Nanobody variants against the bacterial toxin RelE

An arginine stands out on the first strand of RelE, a bacterial addiction module toxin, where its long, charged side chain lies beside a patch of leucines. This review ranks a series of nanobody variants against that site. All structures and binding effects described here were computed, and none was measured in an experiment.

Target sequence: MTYRILYTEEAARRIGKLDKAVKERVGKAIKKLSEQPELGKRLTGLLSDRWSYRVGDWRILYKVKKNEVLILILTVGHRREVYDL

Starting nanobody: EVQLVESGGGLVQAGGSLRLFCAASGFTLSSYDVAWLRQAPGKRREWVAYIFSDGHTVYADSVRDRFTISRDNAKNTVSLQMNSLKPEDTAIYFCAAQRPPPDGYFYFFGGFDHWGQGTQVTVSS

Predicted starting complex, target first:
């Protein structure tokens, strides 16, 4: 089952700032997540409702809304910055 | 001319309810995805609820189970029923519409084609 992908304004803004090569890789990764949402790692602790998927030095933070068959992309950022959001 | 117009805002006490309406003119809303967004003083604009052209809905966690987005294609409107209102729901509420992406999978909050001017909702304690 293929999930719809919905980007927050923050995620869209950050993806728009990526260079072309990174943006393309992130796009391909998000397409994979639409088909297999659990390819990422579920975060624990205070962030337990969130998932992270690695693309090189970059991370995609997202939520899986199973009832809506939707992935909400929260942000995309460098590995040092993503967990501060 | 193409317009989205919000209505139904106002002042309400905490625990109360309001119903917002978003009416389109100059285009057919049934082929669009529609979102409600809100902006509180000093805060960034945040999405609240989203209804896809096929009727599926999704809500921000802060309003889940209290707000209901609905569409009425015969009236060319989308509405937001807001129950159990809290002071933190105070904001200007905007409706916005976007065309679904050609592939049907990659939706984008920042790609809205049409925006309303907003309607104020104030929730007093």
């Amino acid at each position: 089952m293929t999930y719809r992908i919905l980007y927050t304004e923050e995620a869209a803004r950050r993806i728009g700032k990526l260079d072309k090569a990174v943006k393309e890789r992130v796009g391909k990764a998000i397409k994979k997540l639409s088909e297999q949402p659990e390819l990422g790692k579920r975060l624990t602790g205070l962030l337990s409702d969130r998932w992270s998927y690695r693309v090189g030095d970059w991370r995609i933070l997202y939520k899986v809304k199973k009832n809506e068959v939707l992935i909400l992309i929260l942000t995309v950022g460098h590995r040092r910055e993503v967990y501060d959001l | 001319e193409v317009q989205l117009v919000e209505s139904g805002g106002g002042l309400v006490q905490a625990g109360g309810s309001l119903r917002l309406f978003c009416a389109a003119s100059g285009f057919t809303l049934s082929s669009y995805d529609v979102a409600w967004l809100r902006q509180a003083p000093g805060k960034r604009r945040e999405w609240v609820a989203y209804i896809f052209s096929d009727g599926h809905t999704v809500y921000a966690d802060s309003v889940r189970d209290r707000f209901t987005i609905s569409r009425d294609n015969a009236k060319n409107t989308v509405s937001l029923q807001m129950n159990s209102l809290k002071p933190e729901d105070t904001a200007i509420y905007f409706c916005a519409a976007q065309r679904p992406p050609p592939d049907g999978y990659f939706y984008f909050f920042g790609g809205f084609d049409h925006w309303g001017q907003g309607t104020q909702v104030t929730v007093s304690s």

Residues are numbered sequentially along each chain, without an antibody numbering scheme. Each mutant was built on and compared with the reference, the best design up to that point.

The first mutant changed phenylalanine 52 to tryptophan and valine 58 to asparagine in CDR2, and phenylalanine 106 to serine in CDR3. The starting design had no reliable pose from which to read contacts. The predicted verdict was greatly improved binding, and this became the reference. Trp52 lay against target Arg4, Asn58 hydrogen-bonded to target Glu68 and met Leu70, and Ser106 grazed target Ile5 and Tyr7. No single mutation could be credited.

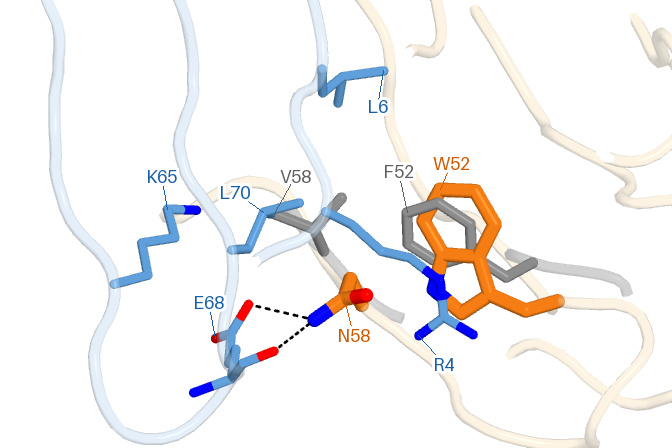
Valine 58 to asparagine and phenylalanine 52 to tryptophan, with old side chains gray, new ones orange, and target Arg4, Glu68 and Leu70 blue. Each close-up shows one of several predicted models, with close polar atoms joined by dashes; a bond that most other predictions lack is treated as absent in the text.

Next came tryptophan 52 to aspartate, tyrosine 107 to aspartate and phenylalanine 108 to valine. On the target, Trp52 had touched Arg4, Phe108 had touched Tyr7, and Tyr107 had covered Arg4 and Leu6 while forming backbone hydrogen bonds with Ile5 and Tyr7. Here the mutations sharply lowered predicted binding. No dependable pose remained, plausibly because so much aromatic surface was gone.

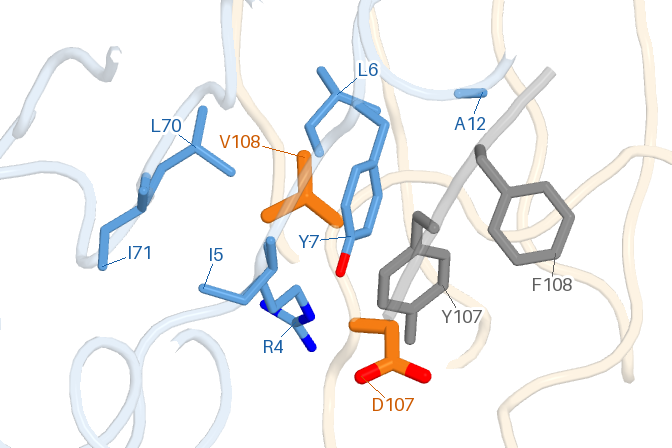
Phenylalanine 108 to valine and tyrosine 107 to aspartate, overlaid on the reference pose near target Arg4, Leu6 and Tyr7.

Serine 106 to valine replaced the residue grazing target Ile5 and Tyr7. Against the reference, this mutant was predicted to bind more weakly. Val106 made no lasting contact, and binder Tyr105 lost its backbone bond to target Ile5, suggesting that the branched side chain displaced the loop.

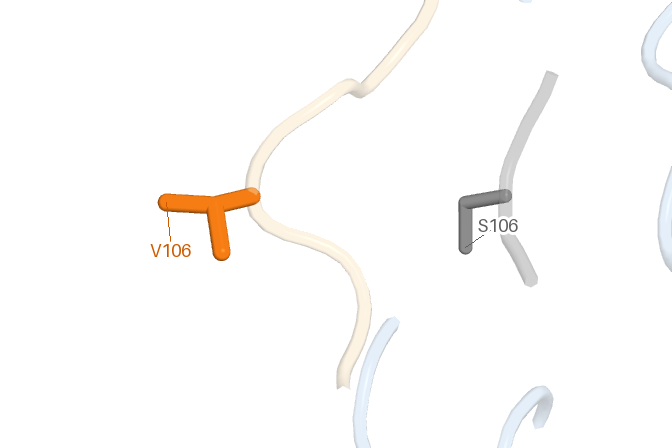
Serine 106 to valine, with the old binder overlaid on the new pose and no target residue near enough to draw.

Tyrosine 107 to phenylalanine removed the hydroxyl from the ring over target Arg4 and Leu6. The computed verdict was greatly reduced binding, with no trustworthy pose. The hydroxyl apparently mattered, although the contacts did not show why.

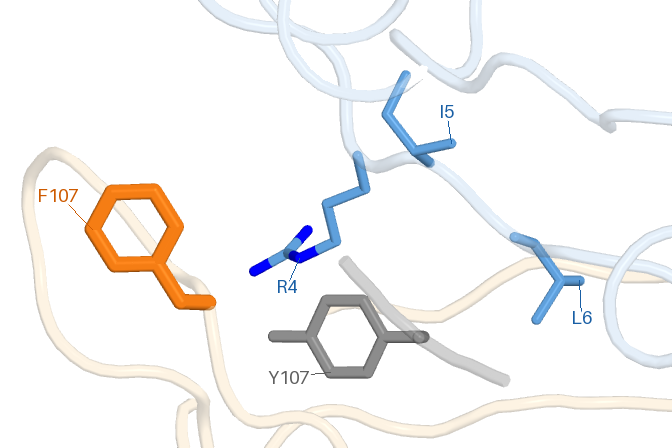
Tyrosine 107 to phenylalanine, overlaid on the reference pose near target Arg4, Ile5 and Leu6.

Another mutant combined tryptophan 52 to phenylalanine, asparagine 58 to valine and serine 106 to asparagine, at positions that had met target Arg4, Glu68 and Leu70, and, faintly, Ile5 and Tyr7. Here the combination lowered predicted binding. Phe52 added target Leu70 and Asn106 hydrogen-bonded to target Tyr7, but Val58, against target Lys65 and Leu70, made no bond to Glu68. Binder Arg44 also lost its salt bridge to target Glu10, and these polar losses may have outweighed the gains.

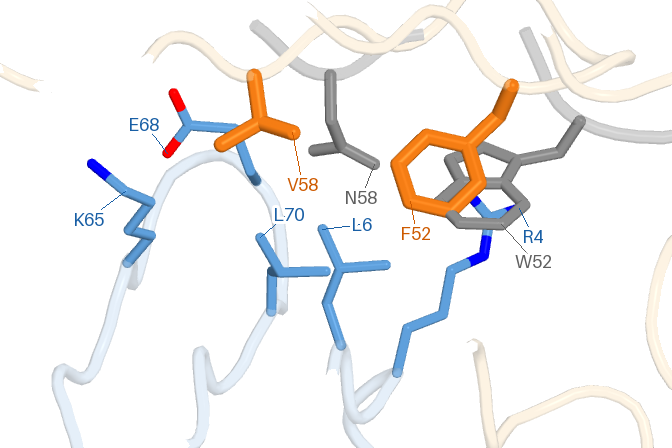
Asparagine 58 to valine and tryptophan 52 to phenylalanine, near target Arg4, Lys65, Glu68 and Leu70.

Tryptophan 52 to phenylalanine was then made alone, beside target Arg4. This mutant was predicted to bind more tightly than the reference and replaced it. Phe52 reached both Arg4 and Leu70 of the target, so the smaller ring probably fitted the leucine patch better. By inference, the preceding loss came from position 58, position 106 or both.

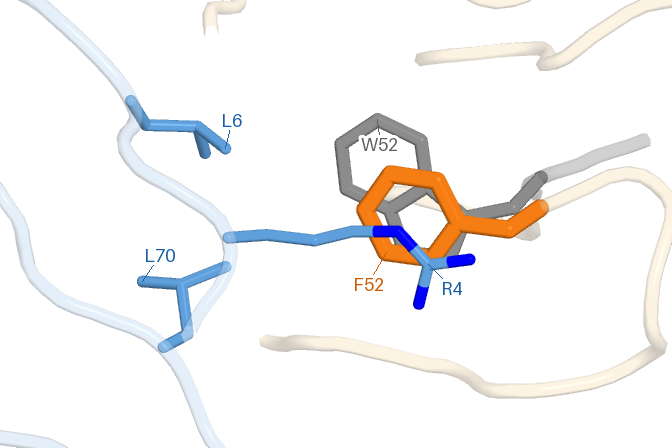
Tryptophan 52 to phenylalanine, near target Arg4, Leu6 and Leu70.

Phenylalanine 109 to aspartate changed a CDR3 residue resting against target Glu9. The modelled verdict was much weaker binding, without a reliable pose. Lost packing and repulsion between the carboxylates were both plausible causes.

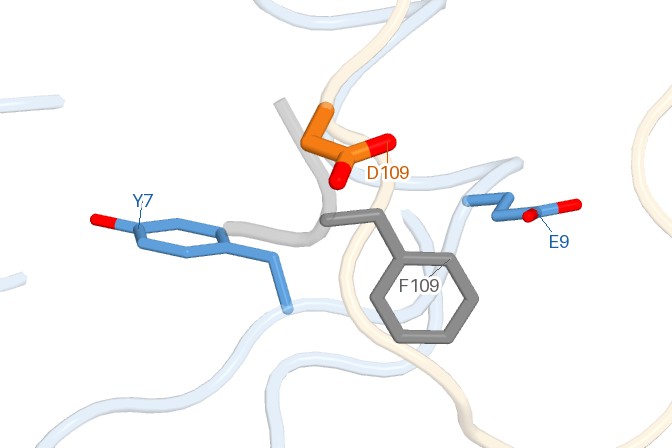
Phenylalanine 109 to aspartate, near target Tyr7 and Glu9.

Phenylalanine 109 to asparagine exchanged the same ring at target Glu9 for a neutral amide. Here the mutation steeply lowered predicted binding. The pose was again uncertain, suggesting that the position needed nonpolar surface and that charge alone had not explained the aspartate result.

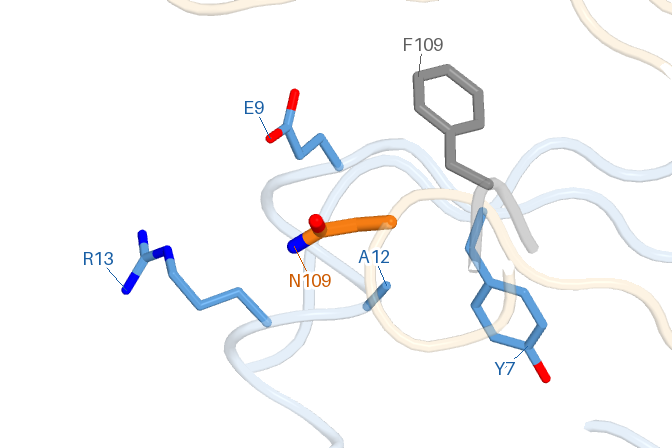
Phenylalanine 109 to asparagine, near target Tyr7, Glu9, Ala12 and Arg13.

Serine 106 to isoleucine enlarged the residue brushing target Ile5 and Tyr7. Relative to the reference, the mutant was expected to bind far more weakly, and it could not be placed reliably. Together with valine, this implied little room for a branched side chain.

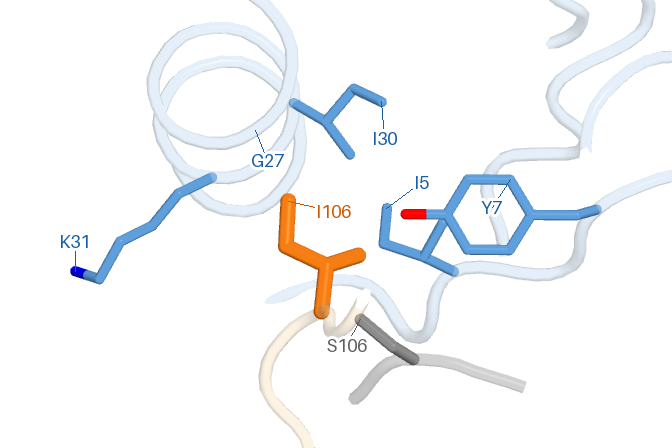
Serine 106 to isoleucine, near target Ile5, Tyr7, Ile30 and Lys31.

Phenylalanine 52 to tyrosine added a hydroxyl to the ring touching target Arg4 and Leu70. The predicted verdict was essentially unchanged binding, and the reference stayed. Tyr52 kept only Arg4, while binder Trp47 picked up Leu70 and Asn58 bonded to the backbone of target Glu68, perhaps compensating.

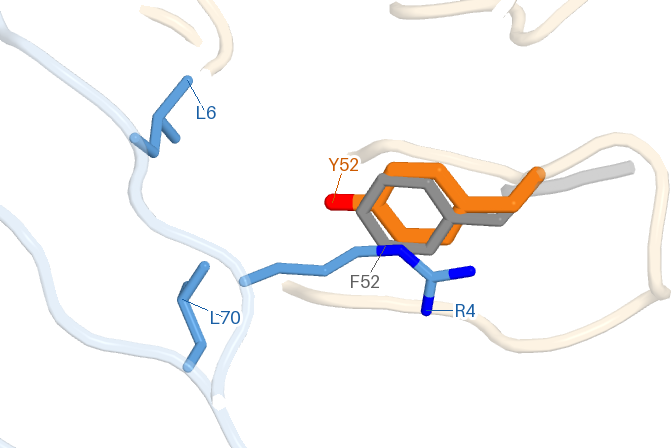
Phenylalanine 52 to tyrosine, near target Arg4, Leu6 and Leu70.

Phenylalanine 109 to tyrosine added a hydroxyl to the ring against target Glu9. Here the mutation greatly lowered computed binding. Tyr109 still touched Glu9, so the contacts left the loss unexplained, though it fitted an intolerance of polar groups there.

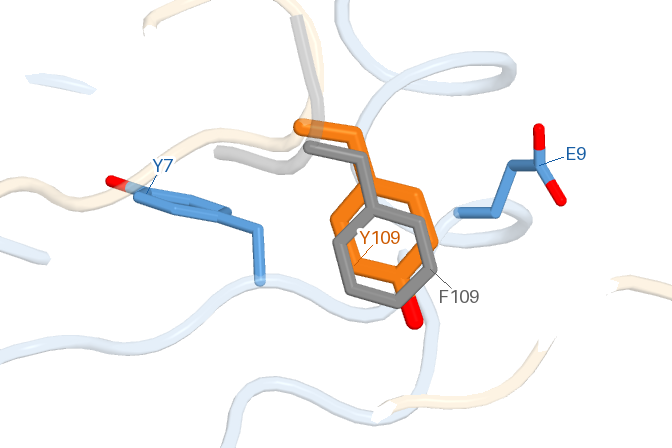
Phenylalanine 109 to tyrosine, near target Tyr7 and Glu9.

Tyrosine 107 to phenylalanine, over target Arg4 and Leu6, was also made with Phe52 present. Compared with the reference, this mutant was predicted to bind far more weakly and had no dependable pose. The preference for tyrosine thus held with either tryptophan or phenylalanine at 52.

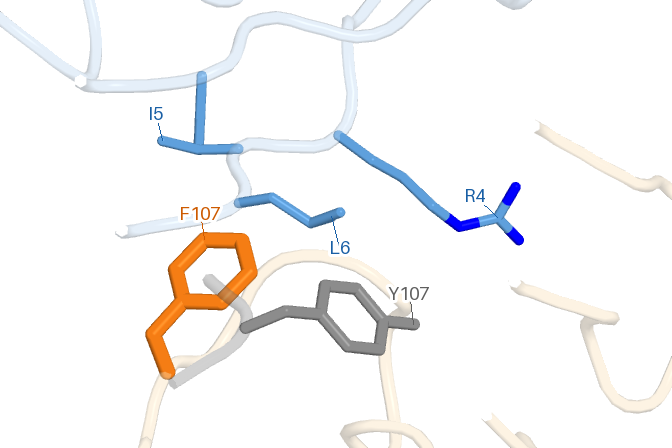
Tyrosine 107 to phenylalanine, overlaid on the reference pose beside target Arg4, Ile5 and Leu6.

Aspartate 54 to glutamine, asparagine 58 to arginine and phenylalanine 108 to leucine came together. On the target, Asp54 had formed a salt bridge with Arg4, Asn58 had engaged Glu68 and Leu70, and Phe108 had touched Tyr7. The predicted verdict was greatly reduced binding, with no settled pose. Losing the salt bridge or bringing arginine near target Lys65 could have contributed, but neither was isolated.

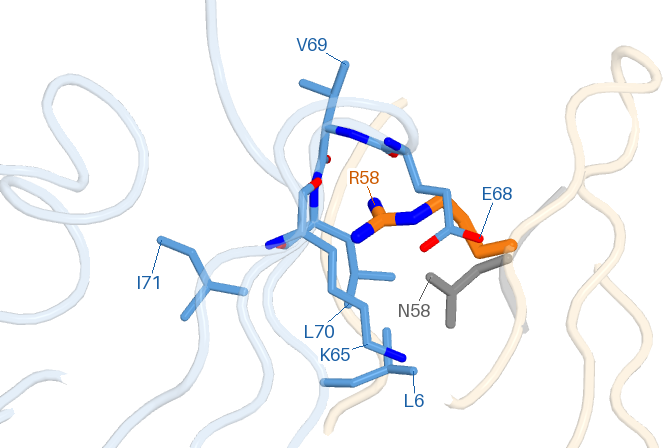
Asparagine 58 to arginine, overlaid on the reference pose near target Lys65, Glu68 and Leu70.

The next mutant carried phenylalanine 52 to glutamate, asparagine 58 to threonine and tyrosine 105 to phenylalanine. The CDR2 pair had contacted target Arg4, Glu68 and Leu70, while Tyr105 had touched target Thr2, Ile5 and Lys31. Here the mutations sharply lowered modelled binding. No reliable pose emerged, and losing the ring at 52 was only one possible cause.

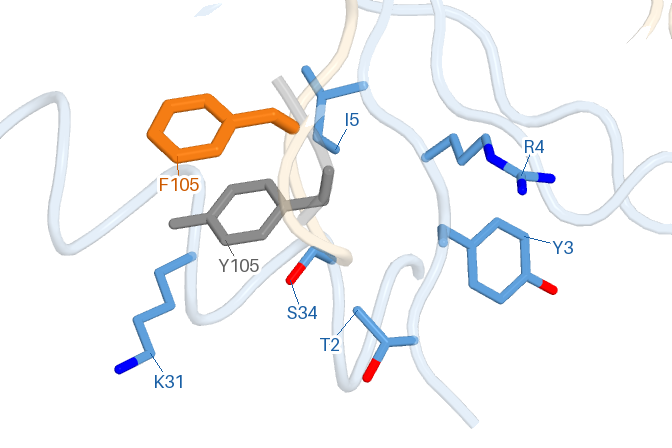
Tyrosine 105 to phenylalanine, overlaid on the reference pose near target Thr2, Ile5, Lys31 and Ser34.

Phenylalanine 109 to leucine swapped the ring at target Glu9 for an aliphatic side chain. This mutant was predicted to bind more tightly than the reference and was carried forward. Leu109 settled against target Leu6, Tyr7 and Thr8 and formed a backbone hydrogen bond with Tyr7. Binder Asn58 switched from target Glu68 to Lys65, which lost its salt bridge to binder Asp61. A smaller, still nonpolar residue probably let CDR3 lie closer to the strand.

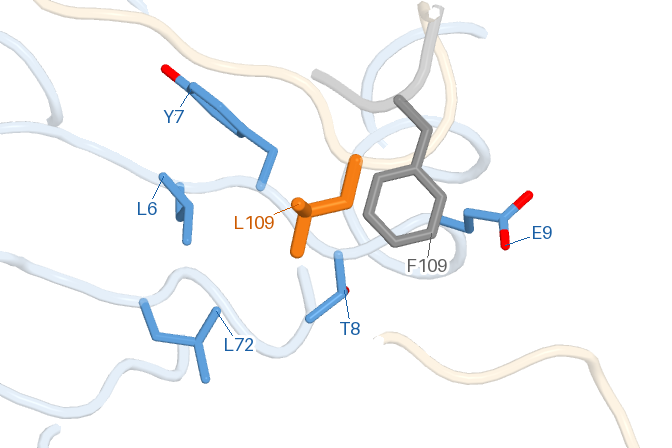
Phenylalanine 109 to leucine, near target Leu6, Tyr7, Thr8 and Glu9.

Phenylalanine 52 to tyrosine was combined with tyrosine 105 to lysine and tyrosine 107 to methionine. Phe52 and Tyr107 had shared target Arg4 and Leu6, while Tyr105 had touched target Ile5, Lys31 and Ser34. The computed verdict was much weaker binding. The backbone bonds survived, but Tyr52 kept only Arg4, Met107 lost Arg4, and Lys105 shifted its packing to target Thr2. Backbone pairing alone therefore seemed insufficient.

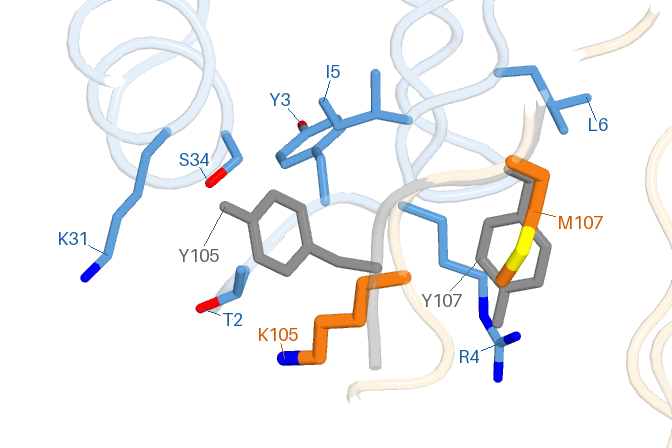
Tyrosine 107 to methionine and tyrosine 105 to lysine, near target Thr2, Arg4, Ile5 and Leu6.

Phenylalanine 52 to aspartate, tyrosine 107 to valine and leucine 109 to asparagine altered residues that together covered target Arg4 through Thr8, plus Leu70. Here the mutations greatly lowered predicted binding. The pose became unreliable, probably through lost hydrophobic packing, though the individual effects could not be separated.

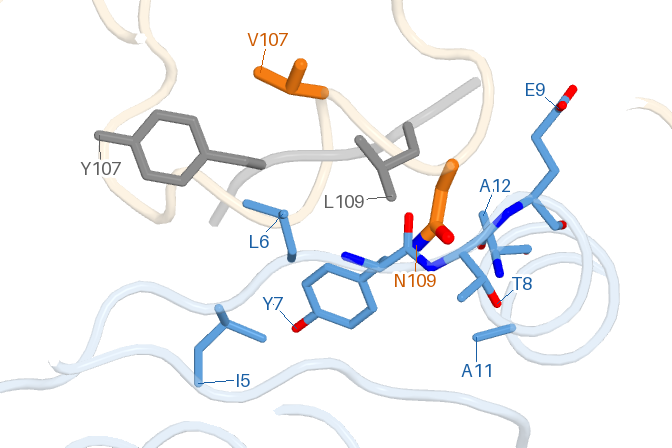
Leucine 109 to asparagine and tyrosine 107 to valine, overlaid on the reference pose near target Ile5, Leu6, Tyr7 and Thr8.

The best design overall carried valine 58 to asparagine, phenylalanine 106 to serine and phenylalanine 109 to leucine, with the original Phe52 restored. It had a confidently modelled interface and was predicted to bind far better than the start.

Final nanobody: EVQLVESGGGLVQAGGSLRLFCAASGFTLSSYDVAWLRQAPGKRREWVAYIFSDGHTNYADSVRDRFTISRDNAKNTVSLQMNSLKPEDTAIYFCAAQRPPPDGYSYFLGGFDHWGQGTQVTVSS

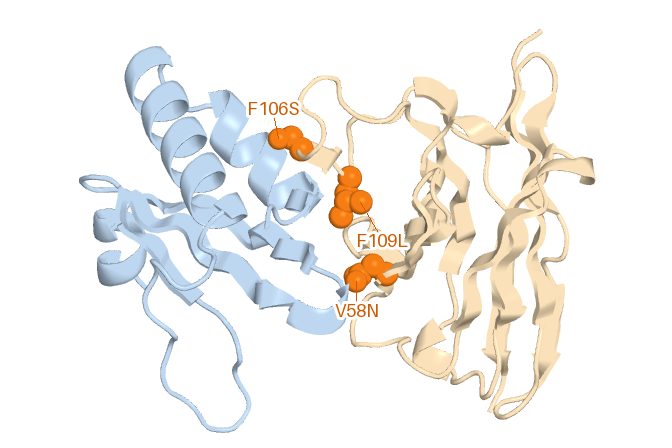
The final complex, with the target pale blue, the binder pale orange and side chains that differ from the start as orange spheres.

The predictions favored a CDR3 that paired with the backbone of target Ile5 and Tyr7 through binder positions 105, 107 and 109. They preferred tyrosine at 107, a small serine at 106 and a nonpolar residue at 109, where leucine outranked phenylalanine. In CDR2, phenylalanine or tyrosine at 52 suited target Arg4. Binder Asp54, Asn58, Tyr105 and Phe108 also carried the interface, but were only changed in combinations, so their requirements were less certain. Around this core, framework Arg44, Arg45, Asp61 and Arg64 formed salt bridges with target Glu10, Glu9, Lys63 and Glu68, respectively. The changes the predictions most clearly disfavored were branched bulk at 106, loss of the hydroxyl at 107 and polar groups at 109.